How does a small helical protein hold on to a surface made of strands and loops? The site on our target, dUTP diphosphatase from Clostridium, mixed greasy side chains with hydroxyls, charges and exposed backbone. A binder had to cover the greasy parts while offering partners to any polar groups it took away from water.

The target sequence was: MIKVKLINKNAKLPQRGREGDAGLDLYTCKTITIKSHETTAIPTGVCVELPYGMEAQIRPRSGISLNGFEDNYVRVILGTIDCNYRGEINIITYNQEDKDVTVPKGTKLAQMIINNINMESLTLVDELSKTERGLCGFGSSGTK

The starting design, an 85-residue minibinder, was: MRERYRRELERLARRYGSDPRTRRQLRRIFRQFARLADRAGAQALEPDVLEVMAEELARVLPDASPDEIRAVAHAFRRLIRAMLQ

Every structure and outcome here was computed, and no affinity was measured.

At the start, the binder's second helix laid Q32, F33, L36 and R39 along the target's E38 to A41 strand. A binder loop brought E46 to the target's T80, and the third helix presented V49, V52, E55, E56 and R59 to the target's I92, Y94, R75, T39 and H37. Each mutant was built on the best design so far and compared with it.

We begin with R39A+D48E, which was predicted to leave the stability of the complex about unchanged. Arginine had rested against the target's A41 and N90. Alanine gave that up but hydrogen-bonded to N90 through its backbone, which needs no particular side chain. Position 48 only grazed the target's I77 and L78 with either acid. Neither mutation was kept.

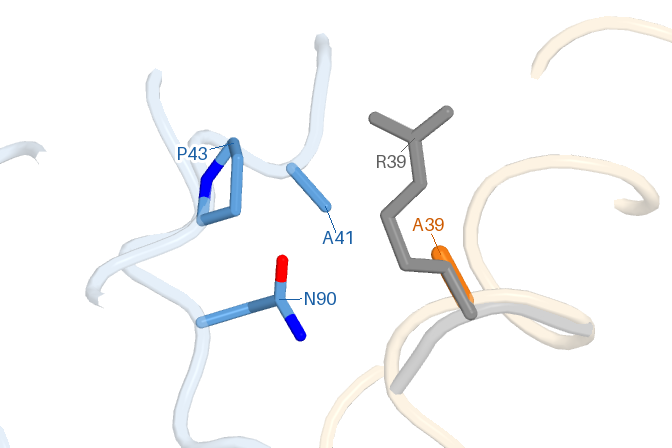
R39A beside target A41, P43 and N90, with the old side chain gray, the new one orange and target residues blue. In every panel, a dashed line is a polar contact in that particular model; the description keeps to bonds found in a majority of the models.

L36V+V72F was predicted to stabilize the complex. Leucine had touched the target's T40, A41 and I92, whereas the shorter valine sat against T39, T40 and I92. Position 72, in the fourth helix, had no lasting target contact before or after, and the binder's E46 gained a hydrogen bond to the target's T80. A compact hydrophobe may have let the helix settle closer, though the mutations were not tested separately. This became the best design so far.

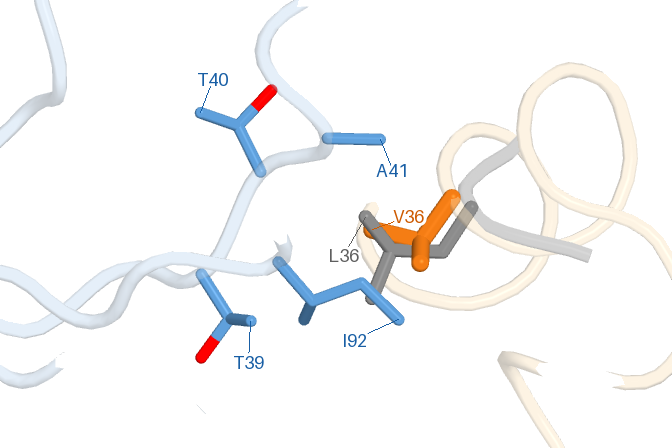
L36V with target T39, T40, A41 and I92.

For Q32R+E55D, the predicted effect was roughly neutral. Arginine formed a salt bridge with the target's E38, but lost glutamine's hydrogen bond to the backbone of T39. The shorter aspartate no longer reached the target's R75, which paired with the binder's E51 instead. Gains and losses may have cancelled, and the mutant was set aside.

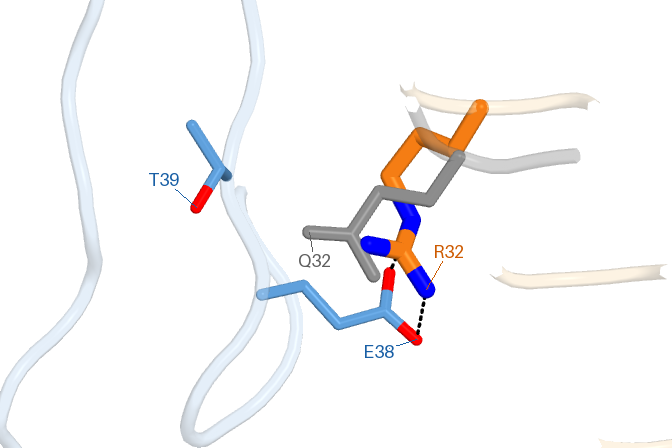
Q32R near target E38 and T39.

Q32N+E56D was computed to be strongly unfavorable. Each side chain became a carbon shorter, yet asparagine kept glutamine's contacts. Glutamate 56 had lain against the target's E38 and Y94 and hydrogen-bonded to T39, including its backbone, while aspartate merely brushed H37 and Y94. I would infer that reach mattered at 56, since the same charge failed to make the same bonds. The pair was dropped.

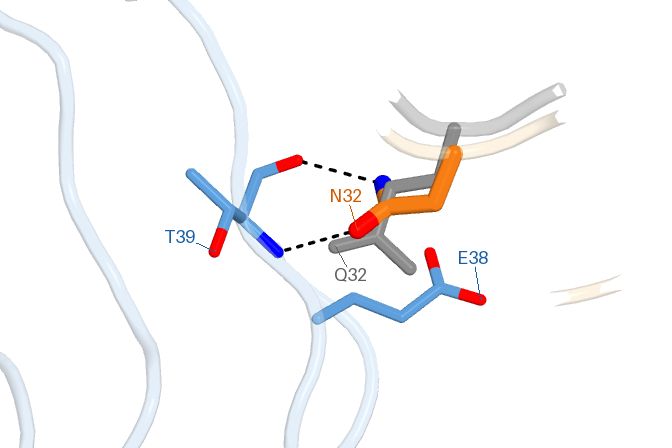
Q32N alongside target E38 and T39.

V36R+D48H was far less likely to bind, by the model, and was discarded. It could not be placed reliably on the target, so there were no new contacts to read. A long, charged arginine would plausibly fit badly where valine had nestled against the target's threonines and I92, but the histidine may also have contributed.

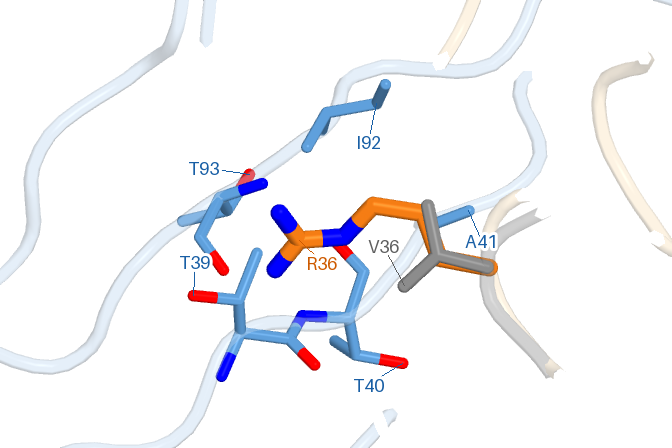
V36R laid onto the earlier design's pose, with target T39, T40, A41, I92 and T93.

With A44Y+V52Q, the predicted effect was strongly negative. Tyrosine found no lasting contact where alanine had skimmed the target's I92. Glutamine kept valine's contact with the target's Y94 and added I77, but the binder's E46 and E56 lost their hydrogen bonds to target backbone, and V49 left I92. The larger side chains may have pushed the binder out of position. Neither stayed.

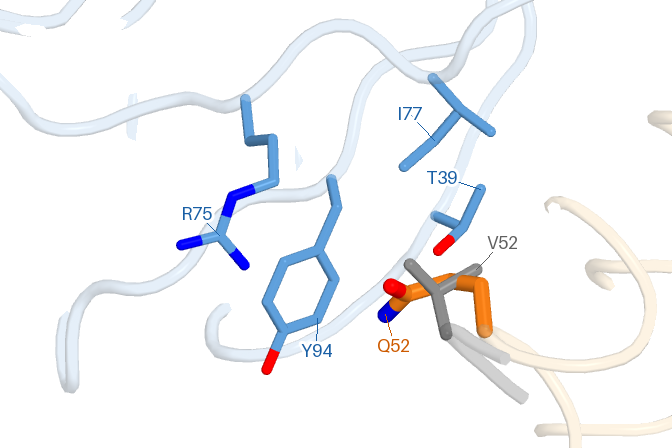
V52Q among target T39, R75, I77 and Y94.

A42P+D48E was computed to be favorable. Alanine 42, in the binder's loop, had made no persistent contact, whereas proline rested on the target's Y85. Glutamate 48 still only grazed the target's I77 and L78, and the binder's R28 gained a salt bridge with the target's E38. Proline rings suit aromatic faces and stiffen loops, making this the likelier contributor, although it was never tested alone. Both mutations were carried forward.

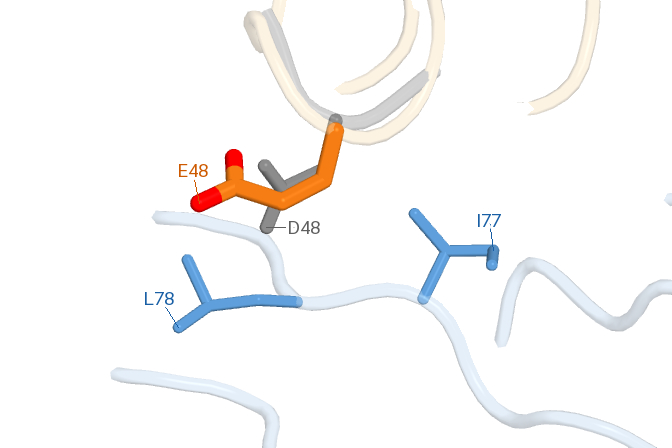
D48E next to target I77 and L78.

R2K+F30G was more likely to bind, by the model, and became the best design so far. Neither position held a contact with the target, before or after. Elsewhere, the binder's A40 picked up the target's N90, while its Q43 let go of the target's G79. These contacts did not explain the gain.

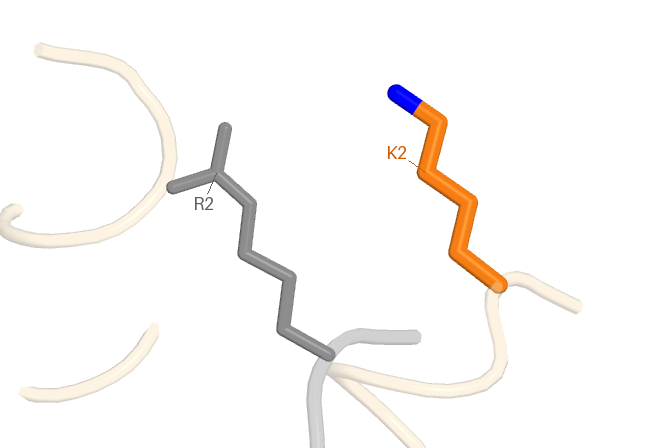
R2K, with the old binder laid onto the new pose and no target residue close enough to draw.

R39L+P42F was predicted to destabilize the complex greatly. Leucine preserved what arginine was doing by then, touching the target's A41 and making a backbone hydrogen bond to N90. Phenylalanine lost proline's contact with the target's Y85. That suggested the loop needed proline's shape more than a large hydrophobe, and the pair was rejected.

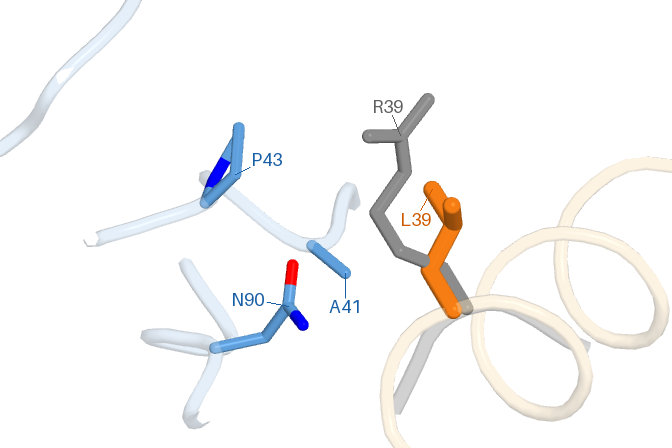
R39L with target A41, P43 and N90.

The model made E46N+E56A much less likely to bind. Glutamate 46 had lain along the target's L78 and G79 and hydrogen-bonded to T80, backbone included. Asparagine only touched G79. Alanine 56 lost hold of the target altogether, and the binder's R59 lost its hydrogen bond to the target's H37. With both carboxylates gone, their shares of the damage could not be separated. Neither mutation was kept.

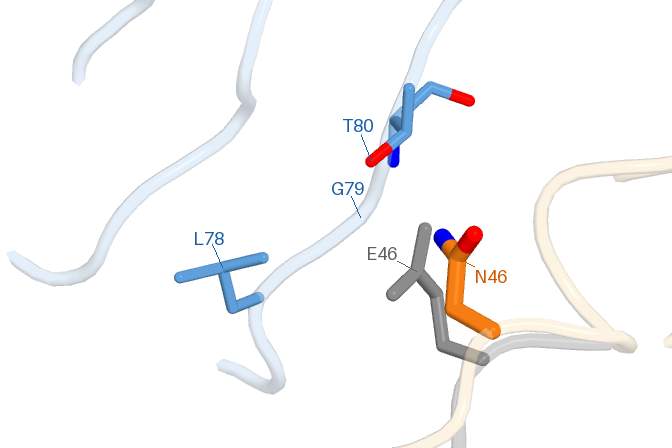
E46N facing target L78, G79 and T80.

E46F+R59L had a large negative predicted effect and was also dropped. Phenylalanine lay against the target's L78 and T80 but could not replace glutamate's hydrogen bonds. Leucine still touched the target's H37, without arginine's hydrogen bond to it or salt bridge to D98. Apparently, greasy contact was a poor substitute for these polar pairings.

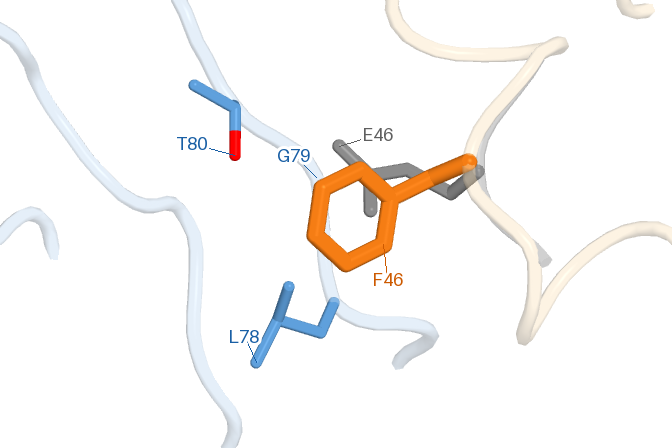
E46F against target L78, G79 and T80.

A40L+E46S was computed to be highly unfavorable, with no trustworthy bound arrangement. Alanine 40 had sat against the target's N90 and I92, perhaps with too little room for leucine, and serine was probably too short to stand in for glutamate. Without a reliable structure, both ideas remained guesses. The mutant was discarded.

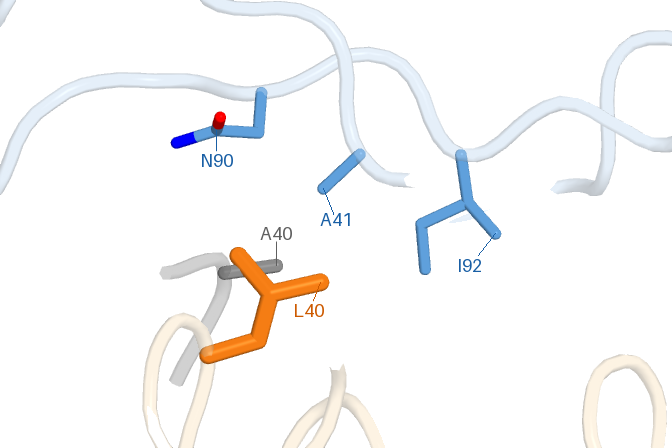
A40L near target A41, N90 and I92.

E46S+V52T was predicted to be strongly destabilizing. Threonine, about the size of valine, kept the target's Y94, added I77 and hydrogen-bonded to T39. Serine, however, barely reached the target's L78 and made no bond to T80. The new contacts at 52 seemingly could not offset that loss, and neither mutation survived.

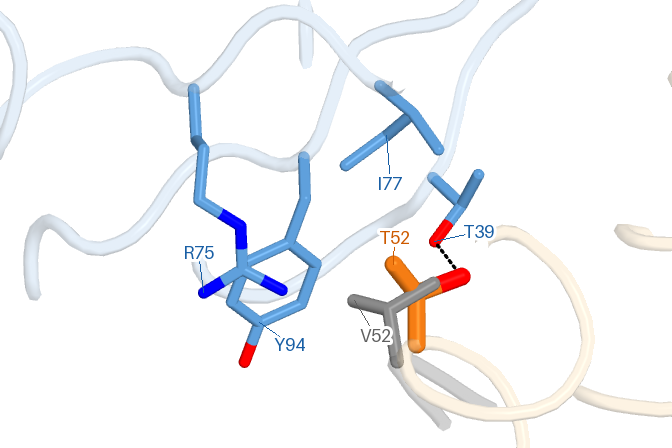
V52T with target T39, R75, I77 and Y94.

The predicted effect of R28Y+E56H was negative. Tyrosine replaced the salt bridge to the target's E38 with a hydrogen bond and close contact. Histidine kept Y94 and a hydrogen bond to T39 on the target, but its backbone partner there shifted from T39 to H37. These partial replacements may explain why the loss was not larger. The pair was set aside.

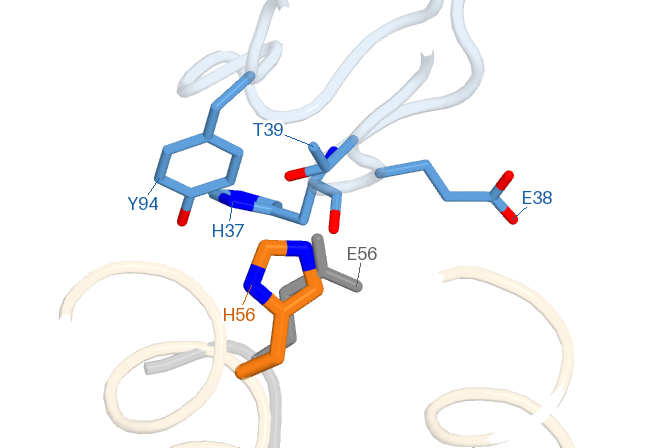
E56H among target H37, E38, T39 and Y94.

By the model, Q32A+E46S was far less likely to bind. Alanine still touched the target's E38 but lost T39. Serine hydrogen-bonded to the backbone of the target's L78 instead of T80, and the binder's R35 paired with the target's E38. A different backbone partner apparently did not make up for what was lost, so the best design so far stood.

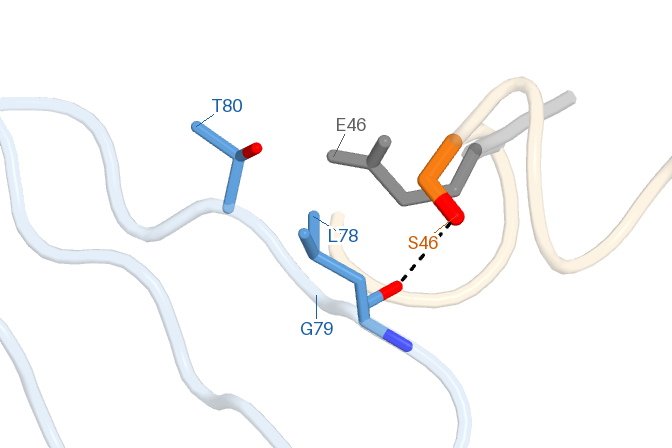
E46S beside target L78, G79 and T80.

F33Y+E46A was predicted to destabilize the complex severely. Tyrosine kept phenylalanine's contact with the target's T39 and added a hydrogen bond, while the binder's E56 lost its bond to that residue's backbone. Alanine 46 scarcely touched the target's L78. Losing the T80 bonds was again a likely cause, though the new hydroxyl may also have disturbed E56. Both were dropped.

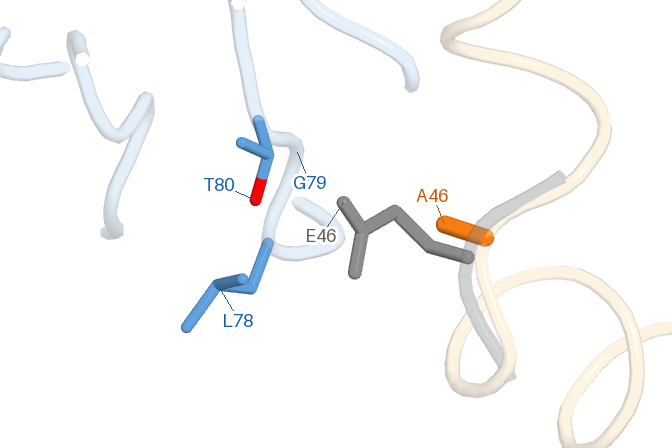
E46A near target L78, G79 and T80.

V36I+E56M was computed to be unfavorable. Isoleucine retained valine's contacts and added the target's A41. Methionine, similar in length to glutamate, still lay against the target's E38 and Y94 but made no hydrogen bonds to T39. Reach alone therefore seemed insufficient at 56, and the pair was not kept.

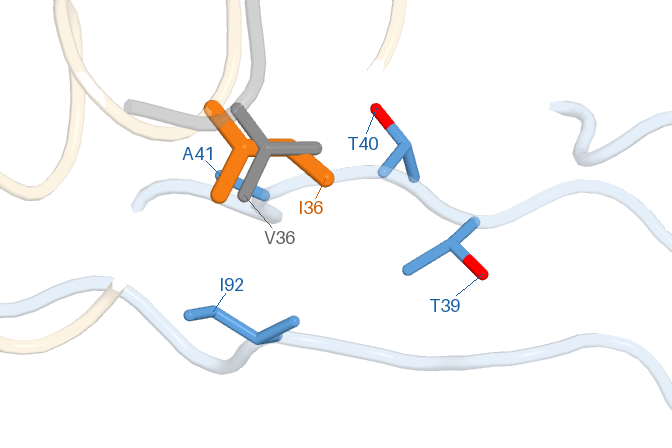
V36I with target T39, T40, A41 and I92.

The overall best design thus combined L36V+V72F, A42P+D48E and R2K+F30G. It had a confidently modelled interface and was predicted to be far more likely to bind than the start.

Its sequence was: MKERYRRELERLARRYGSDPRTRRQLRRIGRQFARVADRAGPQALEPEVLEVMAEELARVLPDASPDEIRAFAHAFRRLIRAMLQ

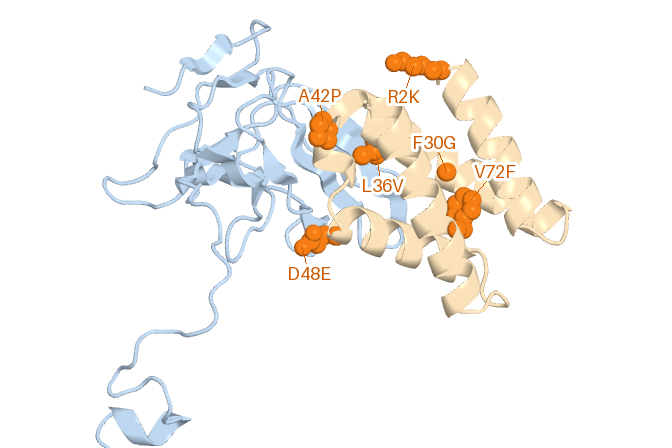
The whole final complex, with the target pale blue, the binder pale orange and side chains that differ from the start as orange spheres.

So what did this target want? The predictions most consistently favored glutamates at binder positions 46 and 56, long enough to reach the target's T80 and T39 and able to accept hydrogen bonds from their backbone. Every mutant that replaced either fared worse, although each carried a second mutation.

Between these anchors, the predictions favored compact nonpolar side chains: V36, A40 and V49 around the target's I92, V52 on its Y94 and P42 on its Y85. Around the edge, the favored design set Q32 and F33 against the target's T39, and paired R28, E55 and R59 with the target's E38, R75 and D98, respectively. Positions 32, 39, 48 and 55 appeared to allow some variation. The things to avoid, by these predictions, were shortening the anchoring glutamates, trading polar pairings for grease, and putting bulk or charge into the closely fitted center.